Side-chain recognition between a minibinder and a PsbP domain protein

A protein surface that mixes exposed nonpolar groups with long, positively charged side chains poses a double problem: a partner must displace water from the first without leaving the second buried and uncompensated. One such surface, formed from strands, helices and loops, lies on the chloroplastic PsbP domain-containing protein 2 of Arabidopsis thaliana. Here it was the target of an 88-residue, three-helix minibinder. Binding was never measured, and every structure and effect described came from a structure prediction model.

Target sequence: MEELQRYTDSNNGFTLLIPSSYTKVEKAGANALFEELNNGSNNIGVVVSPVRIKSLDQFGSPQFVADKLINAEKRKESTKEAEVVSVGERAGLGQQVYEFEYKIDSTRGGIKRVFSAAFVSSNKLYLLNVVHSDKPENPLDSSTRMSLEQVLHSFDALPLT

Starting binder sequence: QTPADIGFSEFLKDSFDEPDLTPEERRLFNEFVKLTRKLEKTLVALEDAENAADKDEKKIKRLRKKFKRLQRKINKVADKIYKIYENQ

Predicted complex (target, then binder):
Amino acid sequence: MEELQRYTDSNNGFTLLIPSSYTKVEKAGANALFEELNNGSNNIGVVVSPVRIKSLDQFGSPQFVADKLINAEKRKESTKEAEVVSVGERAGLGQQVYEFEYKIDSTRGGIKRVFSAAFVSSNKLYLLNVVHSDKPENPLDSSTRMSLEQVLHSFDALPLT
Amino acid sequence: QTPADIGFSEFLKDSFDEPDLTPEERRLFNEFVKLTRKLEKTLVALEDAENAADKDEKKIKRLRKKFKRLQRKINKVADKIYKIYENQ
């Protein structure tokens, strides 16, 4: 099991655990992006966006959100196949957090496993994507999967000040 | 690919296009989505240029400049949207 370190973004208002083998990248289009050392196709990204809604359930159920996200993925030219593997939710600090698992077959990097989470807090939509290769010849192993699930489950808003 | 390529802009467009947005809100959300799409295209182009066997350093520099400019514009639009809701 890889050691995890807590990352906190006070400006954007979120926190999550990051594996020690990942480093923060400054040239990304995400609000935070972490790439596995020497393997940037394995990455963890957070996007934060303004929204009018006050809570994610005002937009829809976990399954409704999963369907919207997977359909957006399918619109990419690079995506050959995309499938929702699981949908769930948990309590975060003051809001529900929707959690998802996807399997994507892409012309850019092949078959990938994606662990994703979303929540709304303070008129901001937070979206986490944890992306890891999952090819038949080198599948995602259980130890790595457990570490990435810890990242997924750790994603949360910061306490109000 | 980057997390910005997960279709986030398309998700926002499909998910929050409500009929009762004010003209200013609609303009700002539309601009945010438009800029995010341009950023996503710029990131794909930059990745391709950086991974090319025969690198064109002038092109890479130009694309990095474009990326930074788009990011600043996106941040400015986002700040305007946040201010609308900050006073609610």
């Amino acid at each position: 099991m890889e050691e995890l370190q807590r990352y906190t973004d006070s400006n954007n208002g979120f926190t999550l655990l990051i594996p020690s083998s990942y480093t923060k990248v400054e040239k990304a289009g995400a609000n935070a992006l972490f790439e596995e050392l020497n393997n940037g196709s394995n990455n963890i990204g957070v996007v934060v966006s303004p929204v009018r809604i006050k809570s994610l359930d005002q937009f829809g159920s976990p399954q409704f959100v999963a369907d919207k996200l997977i359909n957006a993925e399918k619109r990419k030219e690079s995506t050959k196949e995309a499938e929702v593997v699981s949908v769930g939710e948990r309590a975060g600090l003051g809001q529900q957090v929707y959690e998802f698992e996807y399997k994507i077959d892409s012309t850019r990097g092949g078959i990938k496993r994606v662990f994703s989470a979303a929540f709304v807090s303070s008129n901001k939509l937070y979206l986490l994507n944890v992306v890891h290769s999952d090819k038949p010849e080198n599948p995602l192993d259980s130890s790595t999967r457990m570490s990435l699930e810890q990242v997924l489950h750790s994603f949360d808003a910061l306490p109000l000040t | 690919q980057t997390p910005a390529d997960i279709g986030f802009s398309e998700f926002l467009k499909d998910s929050f296009d409500e009929p009762d947005l004010t003209p200013e809100e609609r303009r700002l959300f539309n601009e945010f989505v438009k800029l995010t799409r341009k950023l996503e295209k710029t990131l794909v182009a930059l990745e391709d240029a950086e991974n090319a066997a025969d690198k064109d350093e002038k092109k890479i520099k130009r694309l990095r400049k474009k990326f930074k400019r788009l990011q600043r514009k996106i941040n400015k639009v986002a700040d305007k949207i946040y201010k609308i809701y900050e006073n609610q």

The first mutant carried E25D, which shortened a glutamate in binder helix 2 that only grazed target Arg52. Built from the starting design, it was predicted to be much the weaker binder and was set aside. Asp25 remained on the fringe of Arg52, while the binder's N-terminus rearranged and its Phe11 lost target Leu69. The local contacts did not explain so large a penalty.

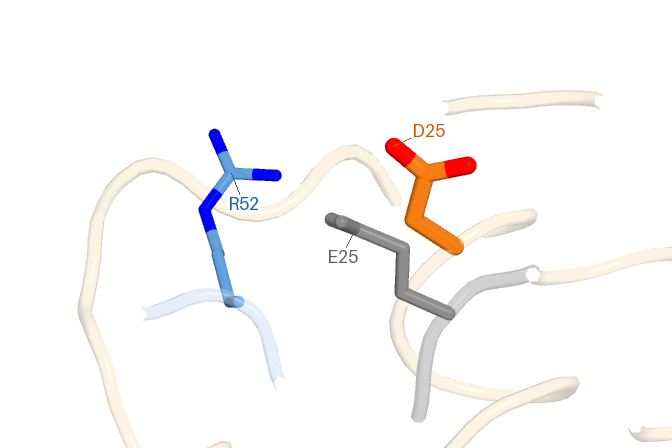
E25D is shown beside target Arg52, with the old side chain gray, the new one orange and the target residue blue. Dashes in these pictures mark polar contacts in a single prediction; the text counts only contacts that most of the models share.

The next mutant combined F8Y, F16Y and E18D. In binder helix 1, Phe8 lay on target Val47, Ser49, Leu125 and Leu127, and Phe16 on target Val51; the loop residue Glu18 skimmed target Arg52. Against the starting design, predicted binding was stronger, and all three mutations were kept. Tyr8 hydrogen-bonded to target Ser49 and Tyr16 to the backbone of target Pro50. Binder Asp18 and Glu25 formed salt bridges with Arg52, replacing one from Asp20. Adding polar partners while retaining ring packing probably helped, although no mutation could be credited alone.

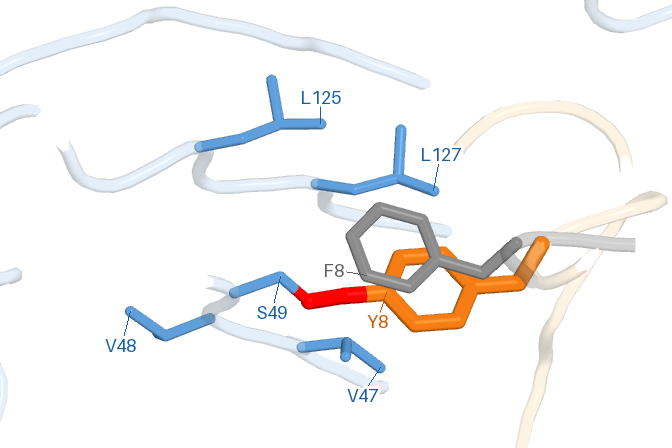
F8Y is shown with target Val47, Val48, Ser49, Leu125 and Leu127.

Y8V and Y85Q replaced the tyrosine bonded to target Ser49 and another, in helix 3, that rested on target Arg52 and Asn123. With this pair included, the binder was expected to underperform the best design so far. Val8 retained only target Leu127, whereas Gln85 kept Asn123 and bonded to the backbone of target Val51. Valine may have been too small to cover the strand surface, but its effect was not isolated. Both mutations were dropped.

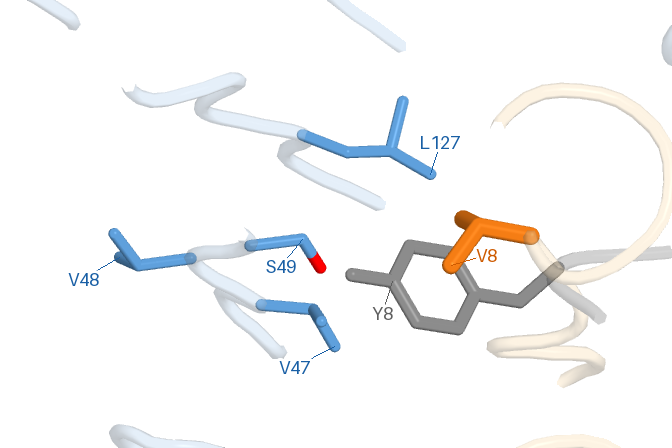
Y8V is shown with target Val47, Val48, Ser49 and Leu127.

V44I enlarged a helix 2 residue at the margin of target Arg108. Built from the best design so far, the mutant was modelled as neither stronger nor weaker, and was not kept. Ile44 stayed just as peripheral, so its extra carbon presumably buried little surface.

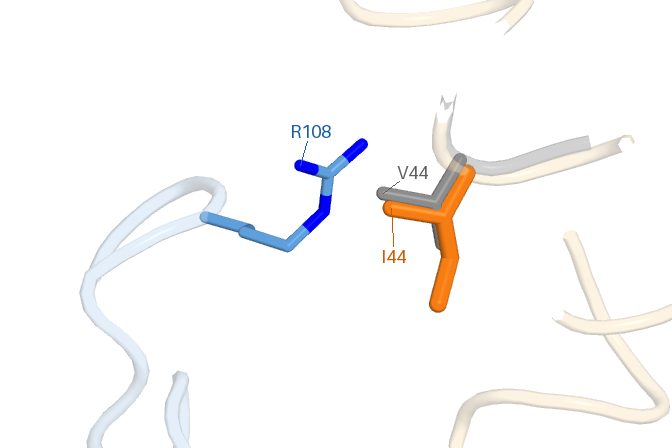
V44I is shown beside target Arg108.

Q71T altered a helix 3 glutamine that brushed target Ala28 and Gly29. Compared with the best design so far, computed binding was equivalent, and glutamine stayed. Thr71 had no lasting contact with the target, suggesting that the light touch it replaced had been worth little.

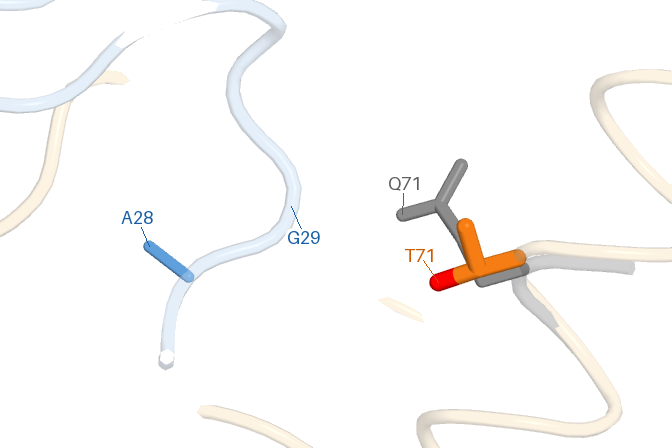
Q71T is shown near target Ala28 and Gly29.

A4Y placed a large ring in the binder's N-terminal loop, where alanine had no regular partner. With it, the binder was predicted to track the best design so far closely, and it was not adopted. Tyr4 covered target Ala28, Gly29 and Ala30 and bonded to their stretch of backbone, but binder Tyr8 lost target Val47. Gains and losses may have cancelled.

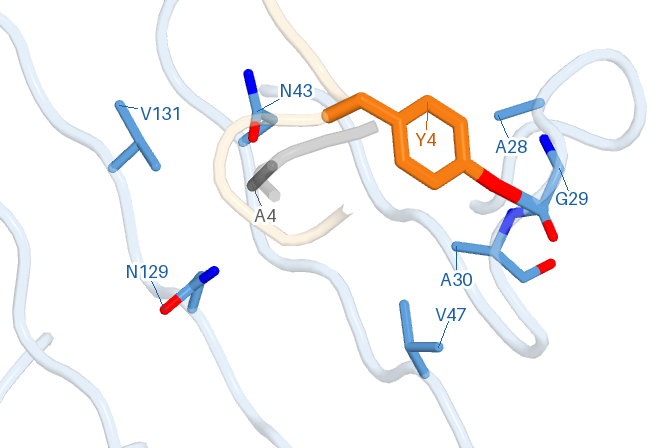
A4Y is shown with target residues including Ala28, Gly29 and Ala30.

E25Q removed the charge from binder Glu25, by now salt-bridged to target Arg52. Made from the best design so far, this mutant was by far the weaker binder in the prediction and was discarded. Gln25 lost steady contact with the target, and nearby Phe29 came away from target Pro50 and Val51. Since aspartate had also fared badly, both the length and the charge of glutamate seemed to matter, perhaps in seating helix 2.

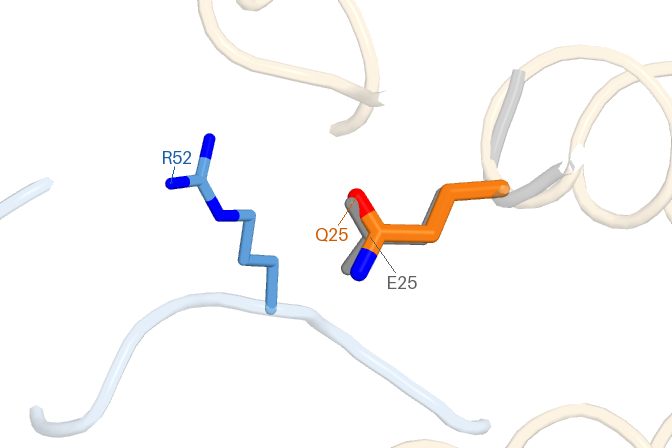
E25Q is shown beside target Arg52.

S15V replaced a helix 1 serine lying against target Phe59. Relative to the best design so far, modelled binding was stronger, and the mutation was carried forward. Val15 met the same ring, and no contacts changed elsewhere. A nonpolar side chain probably suited the aromatic surface better than a hydroxyl, which is costly to withdraw from water.

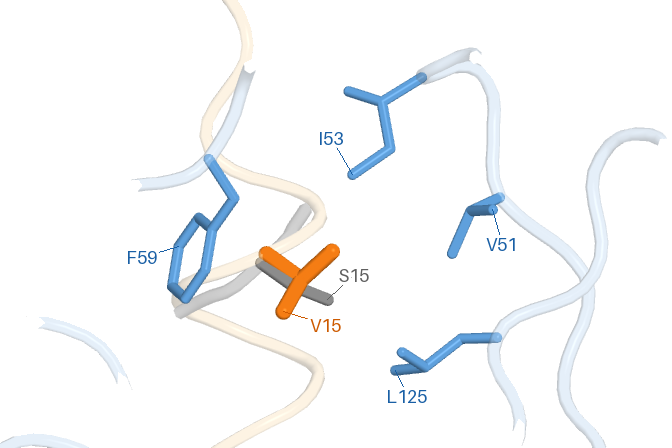
S15V is shown with target Val51, Ile53, Phe59 and Leu125.

L12Q, D14F and V15Y came together in helix 1. Leu12 had touched target Ser49, Asp14 and Val15 had shared target Phe59, and Asp14 had paired with target Lys68. With these mutations, the binder was expected to fall far short of the best design so far, and none was kept. The pose shifted: Phe14 reached target Leu56, Phe59 and Leu125, Tyr15 moved to target Pro50 and Val51, and Gln12 merely grazed target Arg75. Binder Tyr8 lost its hold on the strands. The two bulky rings may have displaced the helix, though the lost leucine and salt bridge could also have contributed.

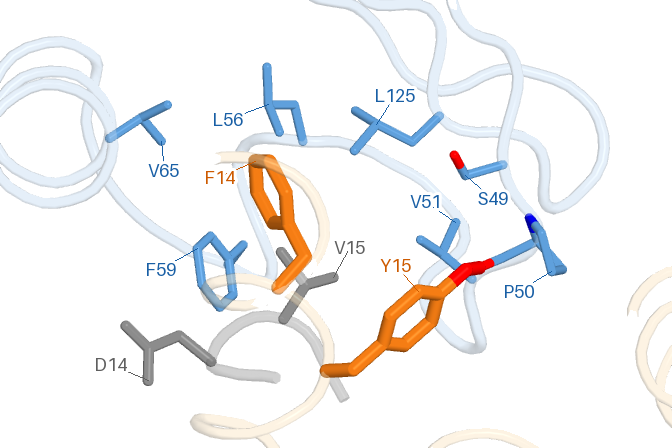
D14F and V15Y are shown with target residues including Pro50, Val51, Leu56, Phe59 and Leu125.

T2Y and I6S changed the N-terminal loop, where Thr2 skimmed target Leu33 and Asn43 and Ile6 no longer had a steady partner. The mutant was predicted to bind neither more nor less strongly than the best design so far, which was retained. Tyr2 settled on target Val47, Leu127 and Asn129, hydrogen-bonding to the last, and Ser6 brushed target Glu73 and Lys76. The cost of ordering a mobile tail may have offset these contacts.

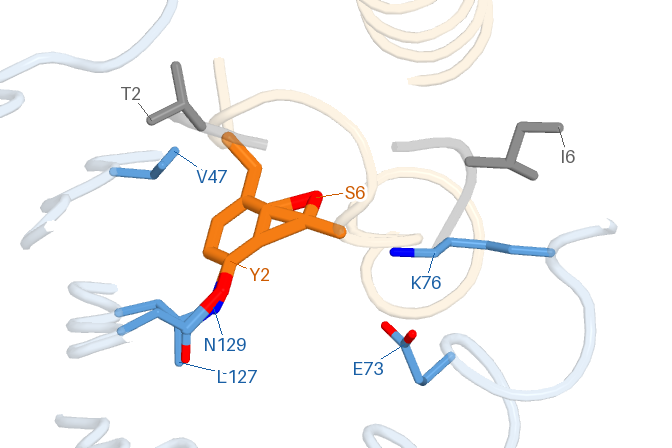
T2Y and I6S are shown with target Val47, Glu73, Lys76, Leu127 and Asn129, the old binder overlaid on the new pose.

F32H, K68D and Y82N were applied together. Phe32 in helix 2 had rested on target Ser49 and Pro50; in helix 3, Tyr82 had met target Pro50 and Lys124, while the binder's Lys68 had no stable contact. Against the best design so far, the computed result was equivalent, and the set was not kept. His32 and Asn82 made only glancing contacts, and Asp68 remained free. The contacts did not reveal why the lost packing cost so little.

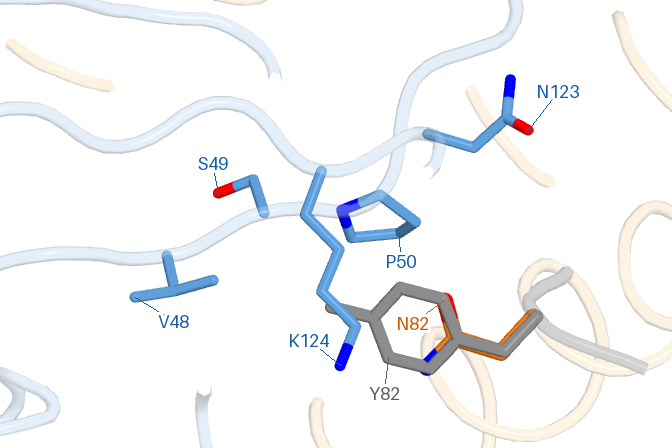
Y82N is shown with target Val48, Ser49, Pro50, Asn123 and Lys124.

I6S, at the unengaged loop position, was next paired with F67A, which removed a helix 3 ring from target Ala28 and Gly29. With both, the binder was predicted to outbind the best design so far slightly, and both were retained. Ser6 and Ala67 touched the target only lightly, but binder Gln71 gained a hydrogen bond to the backbone of Gly29. Removing the ring may have made room for that bond, although neither mutation was tested alone.

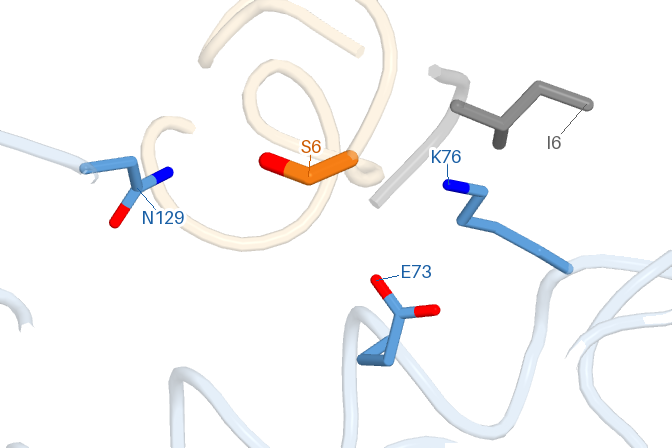
I6S is shown with target Glu73, Lys76 and Asn129, the old binder overlaid on the new pose.

P3S, Y8W and Y85Q replaced a free loop proline, the tyrosine on target Val47, Ser49 and Leu127, and the tyrosine on target Arg52 and Asn123. Built from the best design so far, the mutant was modelled as no stronger and no weaker, and went no further. Trp8 preserved the Ser49 hydrogen bond and added target Leu125, Ser3 bonded to target Asn43, Gly45 and Asn129, and Gln85 again bonded to target Val51. Binder Asp18 lost its salt bridge. Tolerance of Y85Q here pointed tentatively to valine as the cause of the earlier loss with Y8V and Y85Q.

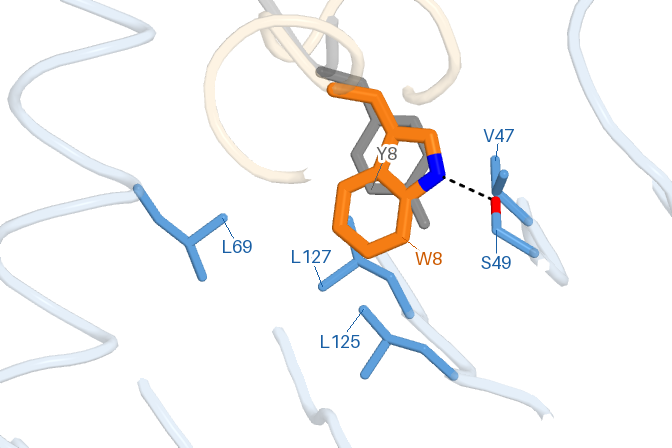
Y8W is shown with target Val47, Ser49, Leu69, Leu125 and Leu127.

A4G removed a loop methyl group that had no settled target contact. Beside the best design so far, predicted affinity was equivalent, and alanine remained. Gly4 was equally detached, which probably accounted for the indifference.

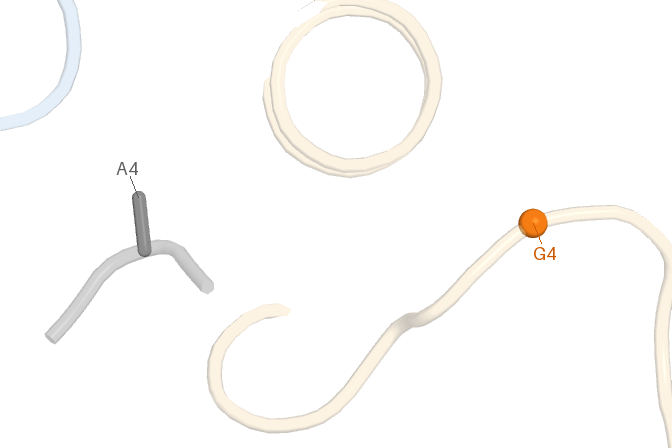
A4G is shown with the old binder overlaid on the new pose and no target residue near enough to draw.

F32H, now alone, put a smaller, more polar ring where phenylalanine had met target Ser49 and Pro50. With histidine, the binder was expected to stay level with the best design so far, and the mutation was not taken up. His32 still lay against Pro50, suggesting that either ring could serve there.

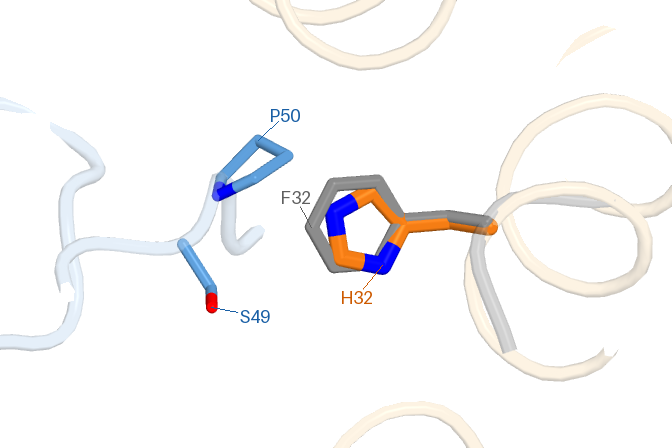
F32H is shown with target Ser49 and Pro50.

T2M, Y8L and E47Q replaced an unengaged threonine, the tyrosine on the target's strands, and a helix 2 glutamate paired with target Arg108. The mutant was computed to be neither stronger nor weaker than the best design so far, which stood. Leu8 kept only target Val47, Gln47 lost the salt bridge, and Met2 found target Gly29, Ala30 and Leu33. Neither an aromatic residue at position 8 nor that salt bridge appeared indispensable, though the tail may have compensated.

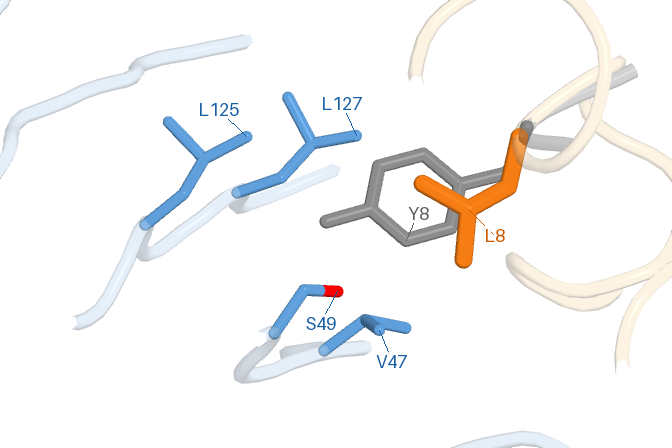
Y8L is shown with target Val47, Ser49, Leu125 and Leu127.

P3A relaxed the binder's backbone at a proline without a steady partner. Versus the best design so far, modelled binding was about equal, and proline was kept. Ala3 lay on target Gly45 and Asn129, but new tail contacts again seemed to bring little net benefit.

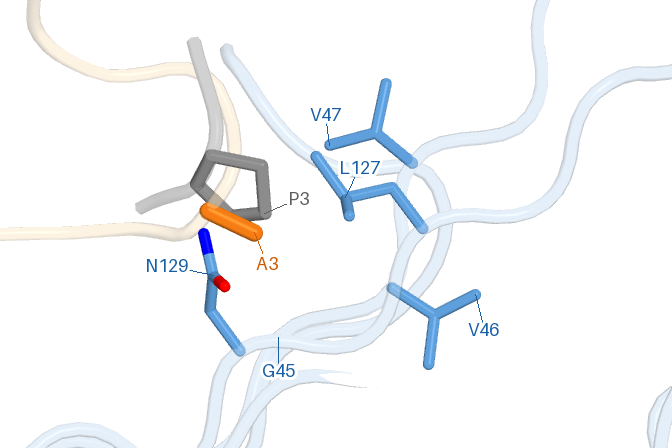
P3A is shown with target Gly45, Val46, Val47, Leu127 and Asn129.

V15L and V44I enlarged one valine on target Phe59 and another at the edge of target Arg108. With both included, the binder was predicted to match the best design so far closely, and neither was adopted. Leu15 reached target Val51 as well as Phe59, while binder Asp14 slipped off that ring and Ile44 stayed marginal. Valine had apparently supplied enough nonpolar surface already.

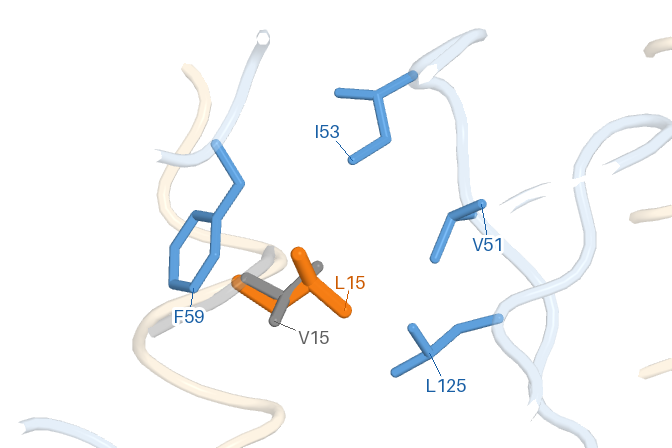
V15L is shown with target Val51, Ile53, Phe59 and Leu125.

The best design overall carried I6S, F8Y, S15V, F16Y, E18D and F67A. Its interface was modelled with confidence, and it was predicted to bind far better than the starting design.

Final binder sequence: QTPADSGYSEFLKDVYDDPDLTPEERRLFNEFVKLTRKLEKTLVALEDAENAADKDEKKIKRLRKKAKRLQRKINKVADKIYKIYENQ

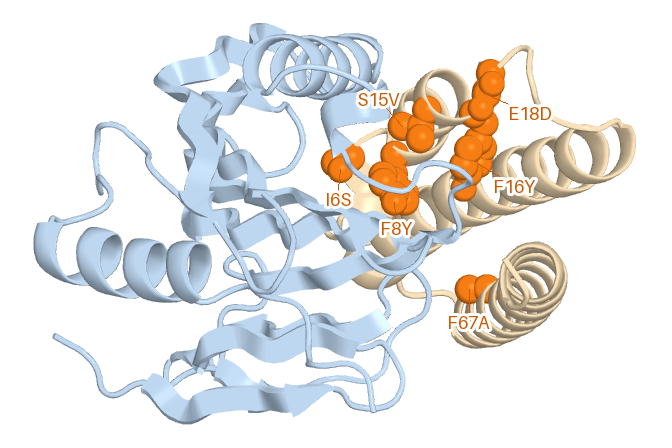
The whole final complex is shown with the target pale blue, the binder pale orange and the side chains that differ from the start as orange spheres.

Taken together, the predictions favored an interface carried by binder helix 1 and the residues just beyond it. Position 8 suited a sizeable side chain over target Val47, Ser49 and Leu127: tyrosine was retained, and tryptophan and leucine were tolerated in combinations. Position 15 called for a modest aliphatic group against target Phe59. Binder Phe11, never varied, lay among target Phe59, Val65, Leu69 and Leu125, and Tyr16 offered a hydrogen bond to the backbone of target Pro50. Near target Arg52, the favored arrangement had aspartate at binder position 18 and, most clearly, glutamate at 25, although the latter's salt bridge was not a constant feature of the models.

The predictions argued against shortening or neutralizing Glu25 and, less certainly because the mutations came in groups, against valine at position 8 or bulky rings at 14 and 15. They tolerated smaller residues at binder positions 32, 67 and 82, and gave little reward for extra contacts from the N-terminal loop.